# Antibody recognition of a helix-and-loop surface on a bacterial esterase

The site on this bacterial esterase posed a problem of mixed chemistry. Its helices set aspartates beside nonpolar side chains, while the neighbouring loops mingled prolines with lysine, arginine and histidine. An antibody Fv had to cover the greasy parts while accommodating charges of both signs.

Target sequence: MVEPLDEREVTALDEELSAIKAGCKRRFAYVALIVKDWNQELAPWVAPPVYGKVPFGNGAAETLRVIEDGVIPEMKKRFESLKGADVVIGGYSLAGLFALWCAYESPMFSGVAAASPSVWYPRWMDYAGHRKPNARRVYLSLGDAEAKTKHPVMATVADNITALYDLLKRCPDVRSFLEWNEGGHFREPALRTARAFVWAVGW

Starting Fv: VH: EVQLQQSGTVLARPGTSVKMSCKASGYSTKFITIHWVKQRPGQGLEWIGSILFYSGKTNYKQKFKGKAKLTAVTSASTAYMEVNSLTNEDSAVYYCTRLNDLRLPLYWGQGTLVTVSA VL: DIQMTQTTSSLSASLGDRVTIGCRASQDIEIFVNWYQQKPDGAVRLLIYYAEFLQSGVPSRFSGSGSGTHFSLTISNLEQEDIGTYFCHQLVNGLSTFGSGTKLEIK

Co-folded model of the target and the binder:
Amino acid sequence: MVEPLDEREVTALDEELSAIKAGCKRRFAYVALIVKDWNQELAPWVAPPVYGKVPFGNGAAETLRVIEDGVIPEMKKRFESLKGADVVIGGYSLAGLFALWCAYESPMFSGVAAASPSVWYPRWMDYAGHRKPNARRVYLSLGDAEAKTKHPVMATVADNITALYDLLKRCPDVRSFLEWNEGGHFREPALRTARAFVWAVGW
Amino acid sequence: EVQLQQSGTVLARPGTSVKMSCKASGYSTKFITIHWVKQRPGQGLEWIGSILFYSGKTNYKQKFKGKAKLTAVTSASTAYMEVNSLTNEDSAVYYCTRLNDLRLPLYWGQGTLVTVSA
Amino acid sequence: DIQMTQTTSSLSASLGDRVTIGCRASQDIEIFVNWYQQKPDGAVRLLIYYAEFLQSGVPSRFSGSGSGTHFSLTISNLEQEDIGTYFCHQLVNGLSTFGSGTKLEIK
Repeated sequence: MVEPLDEREVTALDEELSAIKAGCKRRFAYVALIVKDWNQELAPWVAPPVYGKVPFGNGAAETLRVIEDGVIPEMKKRFESLKGADVVIGGYSLAGLFALWCAYESPMFSGVAAASPSVWYPRWMDYAGHRKPNARRVYLSLGDAEAKTKHPVMATVADNITALYDLLKRCPDVRSFLEWNEGGHFREPALRTARAFVWAVGW
Repeated sequence: EVQLQQSGTVLARPGTSVKMSCKASGYSTKFITIHWVKQRPGQGLEWIGSILFYSGKTNYKQKFKGKAKLTAVTSASTAYMEVNSLTNEDSAVYYCTRLNDLRLPLYWGQGTLVTVSA
Repeated sequence: DIQMTQTTSSLSASLGDRVTIGCRASQDIEIFVNWYQQKPDGAVRLLIYYAEFLQSGVPSRFSGSGSGTHFSLTISNLEQEDIGTYFCHQLVNGLSTFGSGTKLEIK
């Protein structure tokens, strides 16, 4: 399991890992990829800011390369039990969008754990509508109040995740699930993300 | 390049209906959102409603519910608006506009003039 | 519905002047106001989005400000081509509203 995290989210990592461990029937290794510039390193292309004045960059391709060429090969080199293991990528919010994007760009990932993903991201639905993911399992979740925002772009998130799920259901090689959580974007992200990983790993 | 081509001028009688079109060109996507705007002579811009091509989902300003009907043919990249039960108050220029990635009405059609007279 | 109020319906100014056009929202819309220009021939273009951001291809003499419920559009160094009607606009909750417009004329 690979998950990009902000340094401030590391404090909730024990809660997330405990929830994954409690629900997951498979043995797993977990890698937290600590990102320093969230909006740059996880974004697939430039976009205006949604909160504050920090715009989104286009660094997702470099972050993916680090995972493909550095993180995963090193883990498989260090641990014999991981050779031939499935790779699941996941995360919350923009990291959830990054995880989805990775599965469209790379065949490395067998599963995607996208919890409250930023599918409102400019041009994301156009991108996803012209492609299919390489993953066999894609989990999506969203809080049922997340579309209640004054930001016109972010208010599309519920419609967009529903449309994304419809697209995934039409992919015969992809098993997908959309789960609705109670509340807004900031409610229980560690537990929501853990649930996404448990499903994405499979049975 | 995104362009919107609207259908031509309509002369109509009271009590009839008119159906006008807005064809989007340049960029092909399933996720086009078209907004419709009314402008009476010497008046401001009045939003009528919107349609998302992918789902056919519409939103209407309350006063236009039942008065205007928005549809789309996604394969033809064309939105339609039908205005029923025409009166003199429906005489206006009707614009279509396409939202960009920031949900802004950025691309505007040239307008369709509708004149309702006995 | 969110109402957008422009209390000034018309405005006369001289070339080179600085003019400011106001707009008030009936409820808090944060920064999500846009400004449009309609030329005398009917052509409509976006000038400013999200209160202060200049649209590509729009001259830098146009600027916007405000947040919450009070917003303004400023045109510095007024030029002949700036003749037209200026509308504020919002699209919060998927329901679009335009202000009534402010017609700008050059003396």

All structures and binding effects described here came from computation rather than measurement. Numbering is sequential along each chain, and residues without a heavy-chain or light-chain label belong to the target.

In the starting model, the heavy chain met the helices around M125 and A163 and reached the loops at P48 and R123, while the light chain lay against K150, H151 and P152. Each candidate was built from, and compared with, the best design so far, called the incumbent.

## The helical face and the K150 loop

Swapped into the starting design, heavy-chain L52Y boosted predicted binding. The leucine, in CDR-H2, had made no steady target contact, whereas tyrosine brushed N160 and A163. Its greater reach and polar tip plausibly suited this partly polar helix. The candidate became the incumbent.

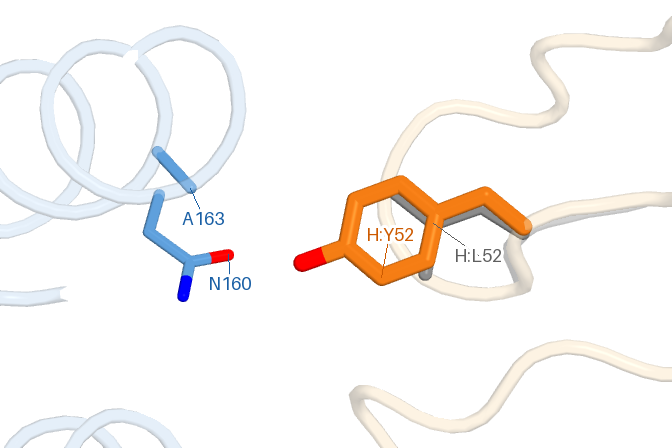
Heavy-chain L52Y is shown near N160 and A163, with the old side chain gray, the new one orange and target residues blue. Here and below, any dashes link polar atoms that lie close in one sampled model; a bond that most other predictions lack is treated as absent in the text.

For heavy-chain Y27M+F31A with light-chain Y50V+F53L, the takeaway was that predicted binding deteriorated sharply. No reliable pose emerged. Of the four aromatic rings removed, heavy-chain F31 had made the firmest contact, against M125, G129 and L167; the others had touched lightly or not steadily. Uncovering that nonpolar patch was a likely cost, though the mutations could not be separated.

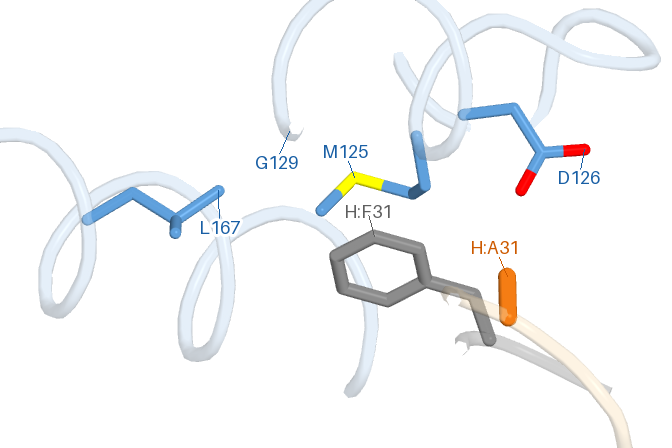
Heavy-chain F31A is laid onto the earlier pose beside M125, D126, G129 and L167.

Light-chain F32Y was favorable in the predictions and was carried forward. Both rings, in CDR-L1, rested against K150, H151 and P152, so the contacts did not explain the gain. Tyrosine keeps a flat face suited to proline and to the lysine's carbon chain, and its hydroxyl may have been more comfortable in these polar surroundings.

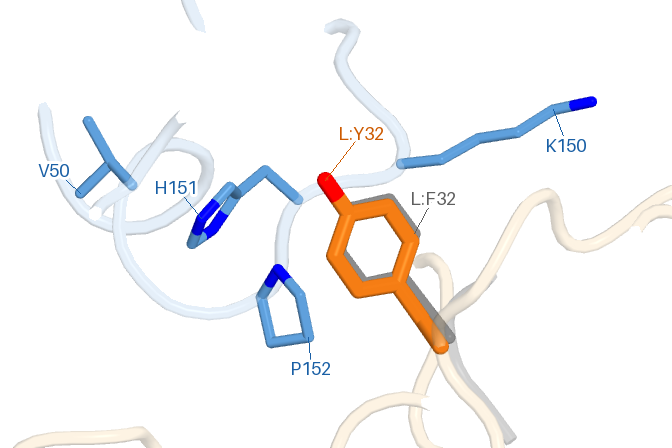
Light-chain F32Y is shown with target V50, K150, H151 and P152.

## CDR-H3 and the flanking contacts

Upon heavy-chain D101E, the complex was predicted to form about as readily. Glutamate preserved the salt bridge to R123 and the packing on P122, although packing against R123 lapsed, as did that of light-chain Y50 on H151. An extra methylene apparently offered no net advantage, and the incumbent stayed.

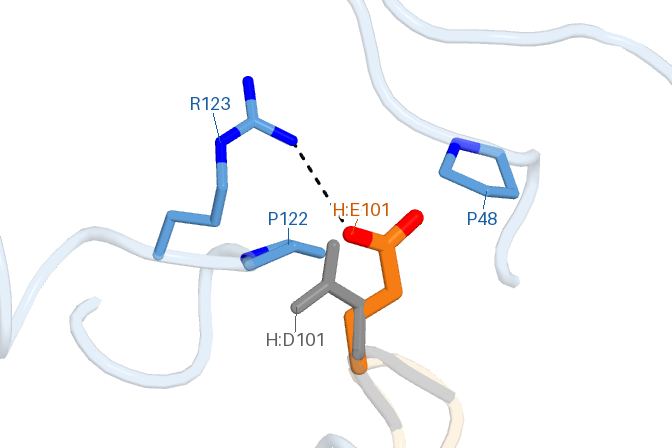
Heavy-chain D101E is shown with P48, P122 and R123.

Versus the incumbent, light-chain E30N+Y32F+L91R+V92I was predicted to bind far worse. Its placement on the target was uncertain. Light-chain E30, Y32 and V92 had all lain against K150, and light-chain L91 had grazed P152. Besides undoing the tyrosine gain, the mutations removed an acid and added a base near a lysine, which may have been electrostatically costly.

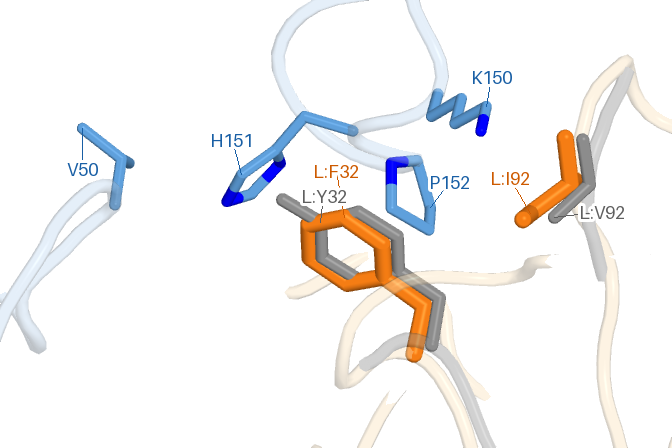
Light-chain Y32F and V92I are shown with target V50, K150, H151 and P152.

Introduced into the incumbent, heavy-chain L102M left predicted binding essentially unaltered and was not retained. Methionine covered P48 and V153 just as leucine had. This small hydrophobic patch seemed to accept a branched or an unbranched chain of similar size.

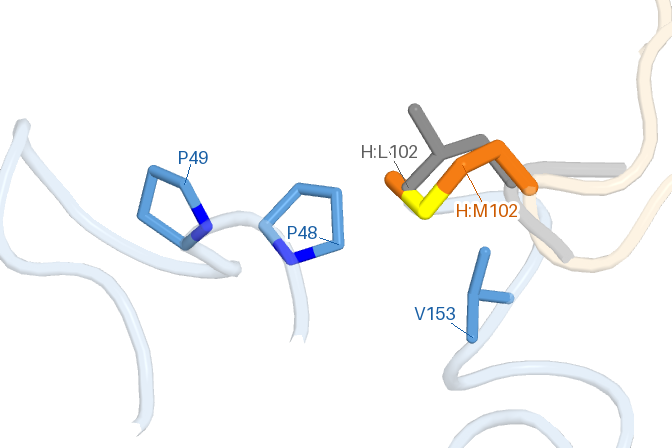
Heavy-chain L102M is shown with P48, P49 and V153.

With heavy-chain Y52N+K57A and light-chain Y50G+L91K, the computed verdict was a steep deterioration in binding. The candidate could not be placed with confidence. It gave up the salt bridge from heavy-chain K57 to D159, the neighbouring tyrosine, and the ring of light-chain Y50 on H151 and P152. It also put a lysine near that basic loop. Any of these could have contributed.

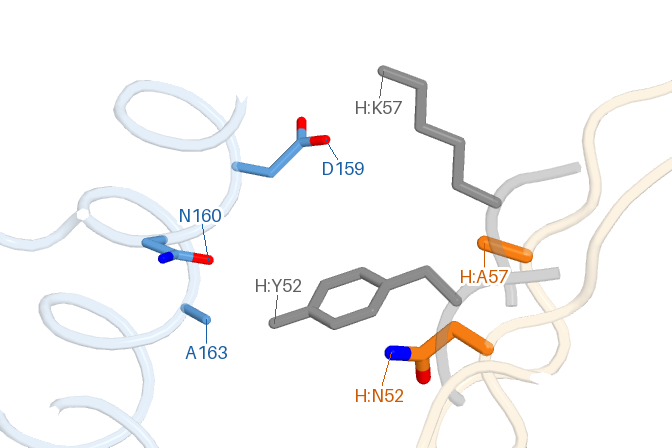
Heavy-chain Y52N and K57A are laid onto the earlier pose beside D159, N160 and A163.

Light-chain Y32T was modelled as strongly unfavorable. Threonine kept only P152 of the three loop residues that tyrosine had covered. Since both carry a hydroxyl, this single mutation suggested that the broad ring was needed to span K150 and H151 as well.

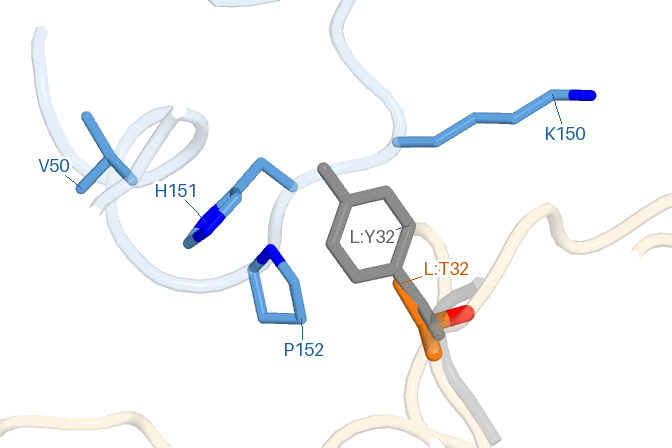
Light-chain Y32T is shown with target V50, K150, H151 and P152.

## The M125 patch, R123 and their neighbours

Upon heavy-chain F31M, the modelled complex formed less readily. Methionine still met M125 and D126 but lost G129 and L167, and light-chain Y50 slipped from P152. Glycine leaves a shallow opening on a helix, which a rigid, flat ring probably filled better than a flexible chain. Hydrophobicity alone seemed insufficient.

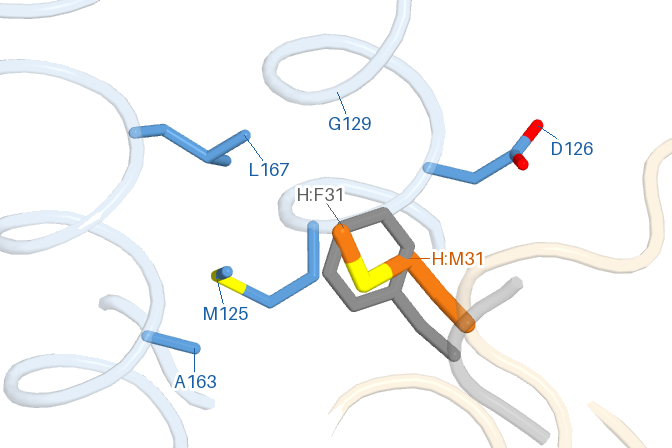
Heavy-chain F31M is shown with M125, D126, G129, A163 and L167.

Against the incumbent, heavy-chain D101Y was expected to bind about equally well. The R123 salt bridge disappeared, and the ring settled against P48 and P122. Elsewhere, heavy-chain S28 lost its hydrogen bond to D126 and light-chain Y50 left H151. Packing on prolines may have compensated, so the charge pair appeared replaceable. The incumbent was kept.

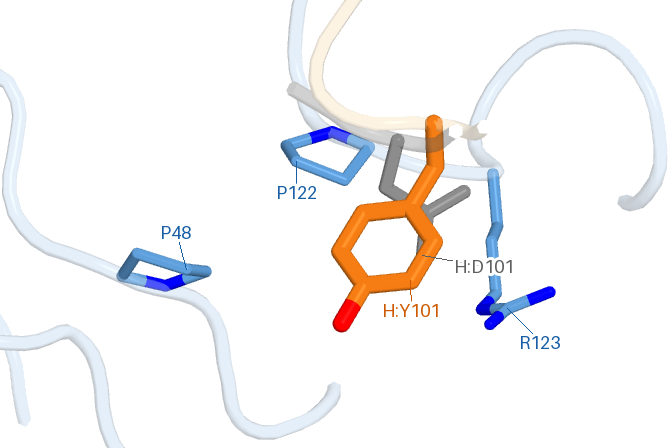
Heavy-chain D101Y is shown with P48, P122 and R123.

Swapped in together, heavy-chain Y52R+D101G and light-chain D28Q+V92T severely impaired predicted binding. The arginine hydrogen-bonded to N160 and light-chain F53 picked up P49, but much else loosened. Glycine offered neither the R123 salt bridge nor a ring in its place, both light-chain replacements only skimmed K150, and light-chain Y50 lost P152. These losses presumably outweighed the new contacts.

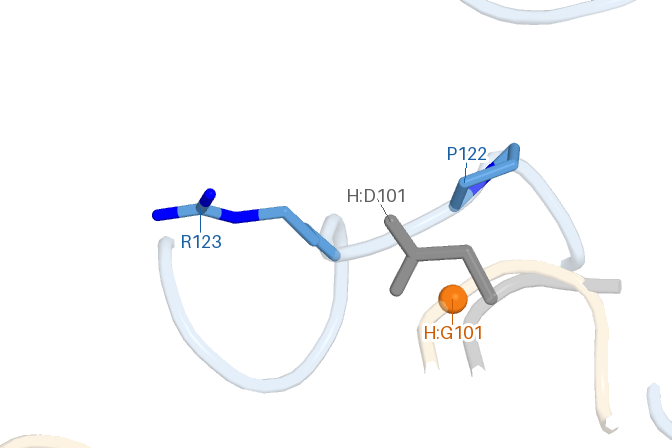
Heavy-chain D101G is shown with P122 and R123.

The takeaway for heavy-chain Y54G+L102M with light-chain Y32S+Y50E was that computed binding fell drastically. No dependable pose was found. The methionine had been tolerated alone, which directed suspicion to the three lost tyrosines. Heavy-chain Y54 had covered A163 and L167 while hydrogen-bonding to D166, and the light-chain pair had both pressed on H151 and P152.

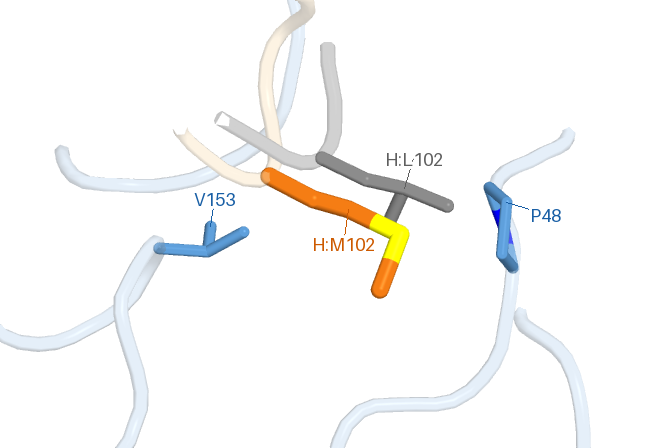
Heavy-chain L102M is laid onto the earlier pose beside P48 and V153.

## CDR-L1 and the heavy-chain loops

Light-chain D28R had no appreciable predicted effect and was set aside. Aspartate and arginine each made a backbone hydrogen bond with K150. Such a bond can survive a change of side chain, which probably explained why even charge reversal was tolerated.

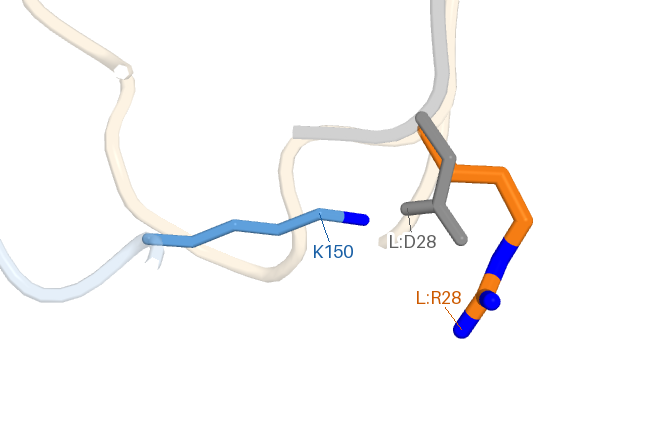
Light-chain D28R is shown with K150.

Upon light-chain Y32K, the complex was predicted to form far less readily. The tyrosine's packing on K150, H151 and P152 gave way to an unresolved pose. Lysine is long but lacks a flat face, and its charge may have been repelled by K150. Together with the threonine result, this pointed to a preference for an aromatic ring.

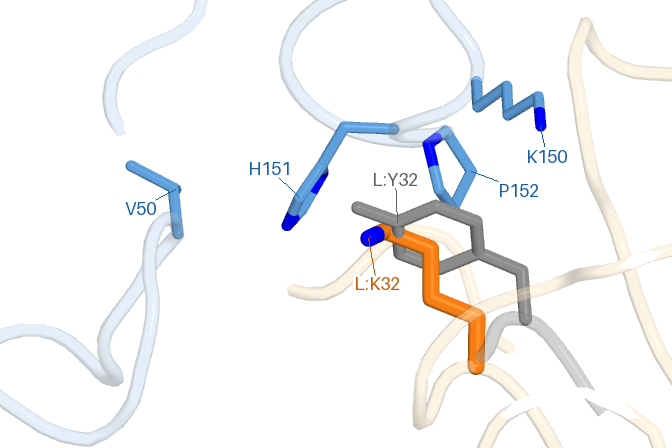
Light-chain Y32K is shown with target V50, K150, H151 and P152.

Versus the incumbent, heavy-chain F31Y+D101L+R103K with light-chain Y32M bound far worse in the calculations. The model offered no trustworthy arrangement. The mutations added a hydroxyl at the M125 patch, removed the acid facing R123 and shortened the base lying on P152, V153 and T156. Loss of the light-chain ring was a reasonable suspect, but no mutation was isolated.

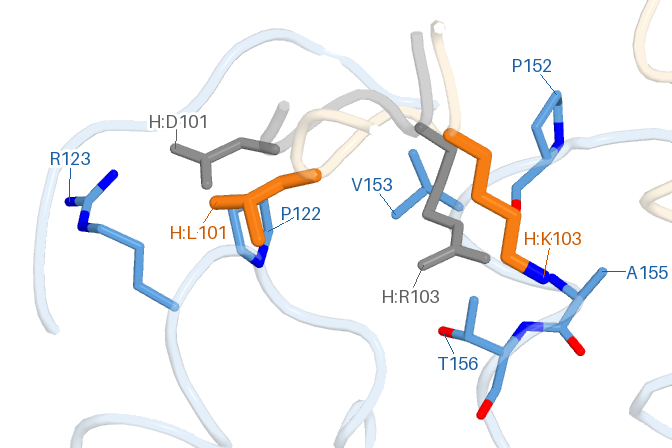
Heavy-chain R103K and D101L are laid onto the earlier pose beside P122, R123, P152, V153, A155 and T156.

Placed in the incumbent, heavy-chain S28D made little difference to predicted binding and was not adopted. Serine's hydrogen bond to D126 was replaced by a close approach of like charges, while the aspartate packed on H130 and light-chain Y50 left H151. The histidine contact, or screening by water, may have offset the repulsion.

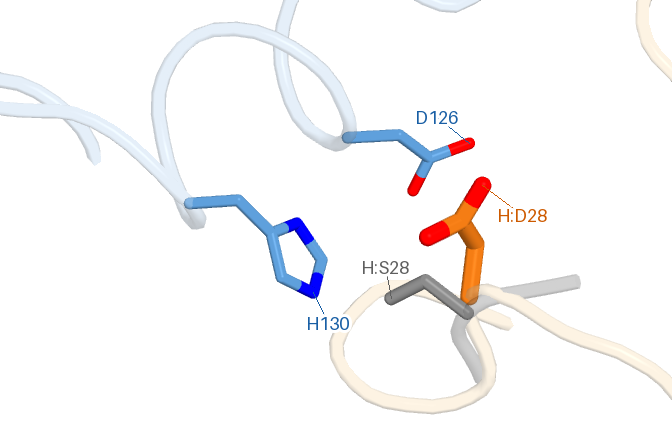
Heavy-chain S28D is shown with D126 and H130.

For heavy-chain Y27A+D101E+R103A with light-chain N93Y, the takeaway was that predicted binding improved. The new tyrosine in CDR-L3 packed on T149 and K150, where asparagine had only grazed T149. Heavy-chain A103 kept P152 and V153, gave up T156 and removed a positive charge near the basic loop. Heavy-chain E101, neutral when tried alone, retained the R123 salt bridge, and heavy-chain position 27 made no steady contact before or after. Heavy-chain Y52 gained packing on D159, while light-chain Y50 lost H151. Wider loop coverage and reduced repulsion were both plausible causes, but neither was tested separately. All four mutations were kept.

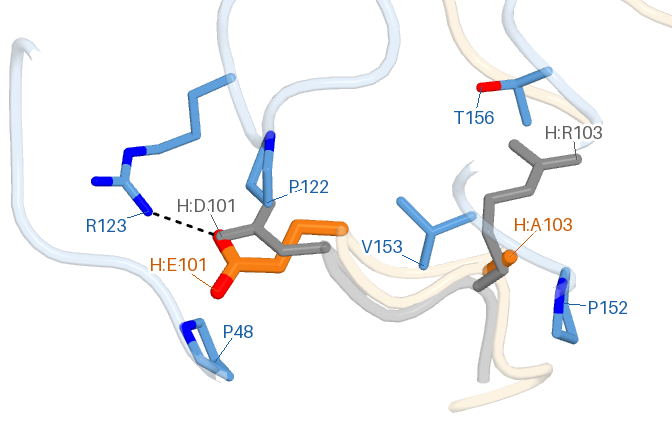
Heavy-chain D101E and R103A are shown with P48, P122, R123, P152, V153 and T156.

## What the site asked of a binder

That candidate was the best overall, carrying heavy-chain Y27A+L52Y+D101E+R103A and light-chain F32Y+N93Y. Its interface was modelled with confidence, and it was predicted to bind far better than the starting Fv.

Final Fv: VH: EVQLQQSGTVLARPGTSVKMSCKASGASTKFITIHWVKQRPGQGLEWIGSIYFYSGKTNYKQKFKGKAKLTAVTSASTAYMEVNSLTNEDSAVYYCTRLNELALPLYWGQGTLVTVSA VL: DIQMTQTTSSLSASLGDRVTIGCRASQDIEIYVNWYQQKPDGAVRLLIYYAEFLQSGVPSRFSGSGSGTHFSLTISNLEQEDIGTYFCHQLVYGLSTFGSGTKLEIK

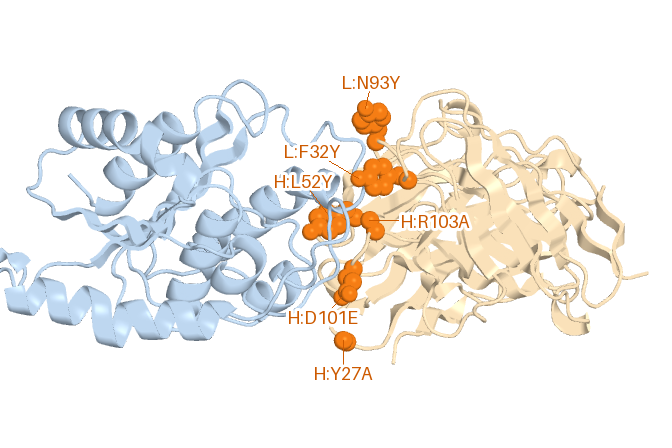
The whole final complex is shown with the target pale blue, the binder pale orange and side chains that differ from the start as orange spheres.

The predictions favored aromatic rings on both halves of the site. On the K150–P152 loop, the clearest preference was tyrosine at light-chain 32, accompanied in the final model by light-chain Y50 and Y93, with light-chain E30 and V92 against the lysine. On the helices, they favored phenylalanine at heavy-chain 31 over M125, G129 and L167, and tyrosine at heavy-chain 52, which ultimately hydrogen-bonded to N160. Heavy-chain Y54 at D166 and the heavy-chain K57 salt bridge to D159 completed that face, though neither was tested alone.

Other positions allowed more freedom. Heavy-chain 101 accepted an acid for R123 or a tyrosine for the prolines, heavy-chain 102 took leucine or methionine, and alanine sufficed at heavy-chain 103 in the final combination. Position 28 of each chain tolerated a change of charge.

The predictions argued against a small or positively charged residue at light-chain 32, a flexible chain in place of the ring at heavy-chain 31, and stripping several packing or charge-pairing side chains at once.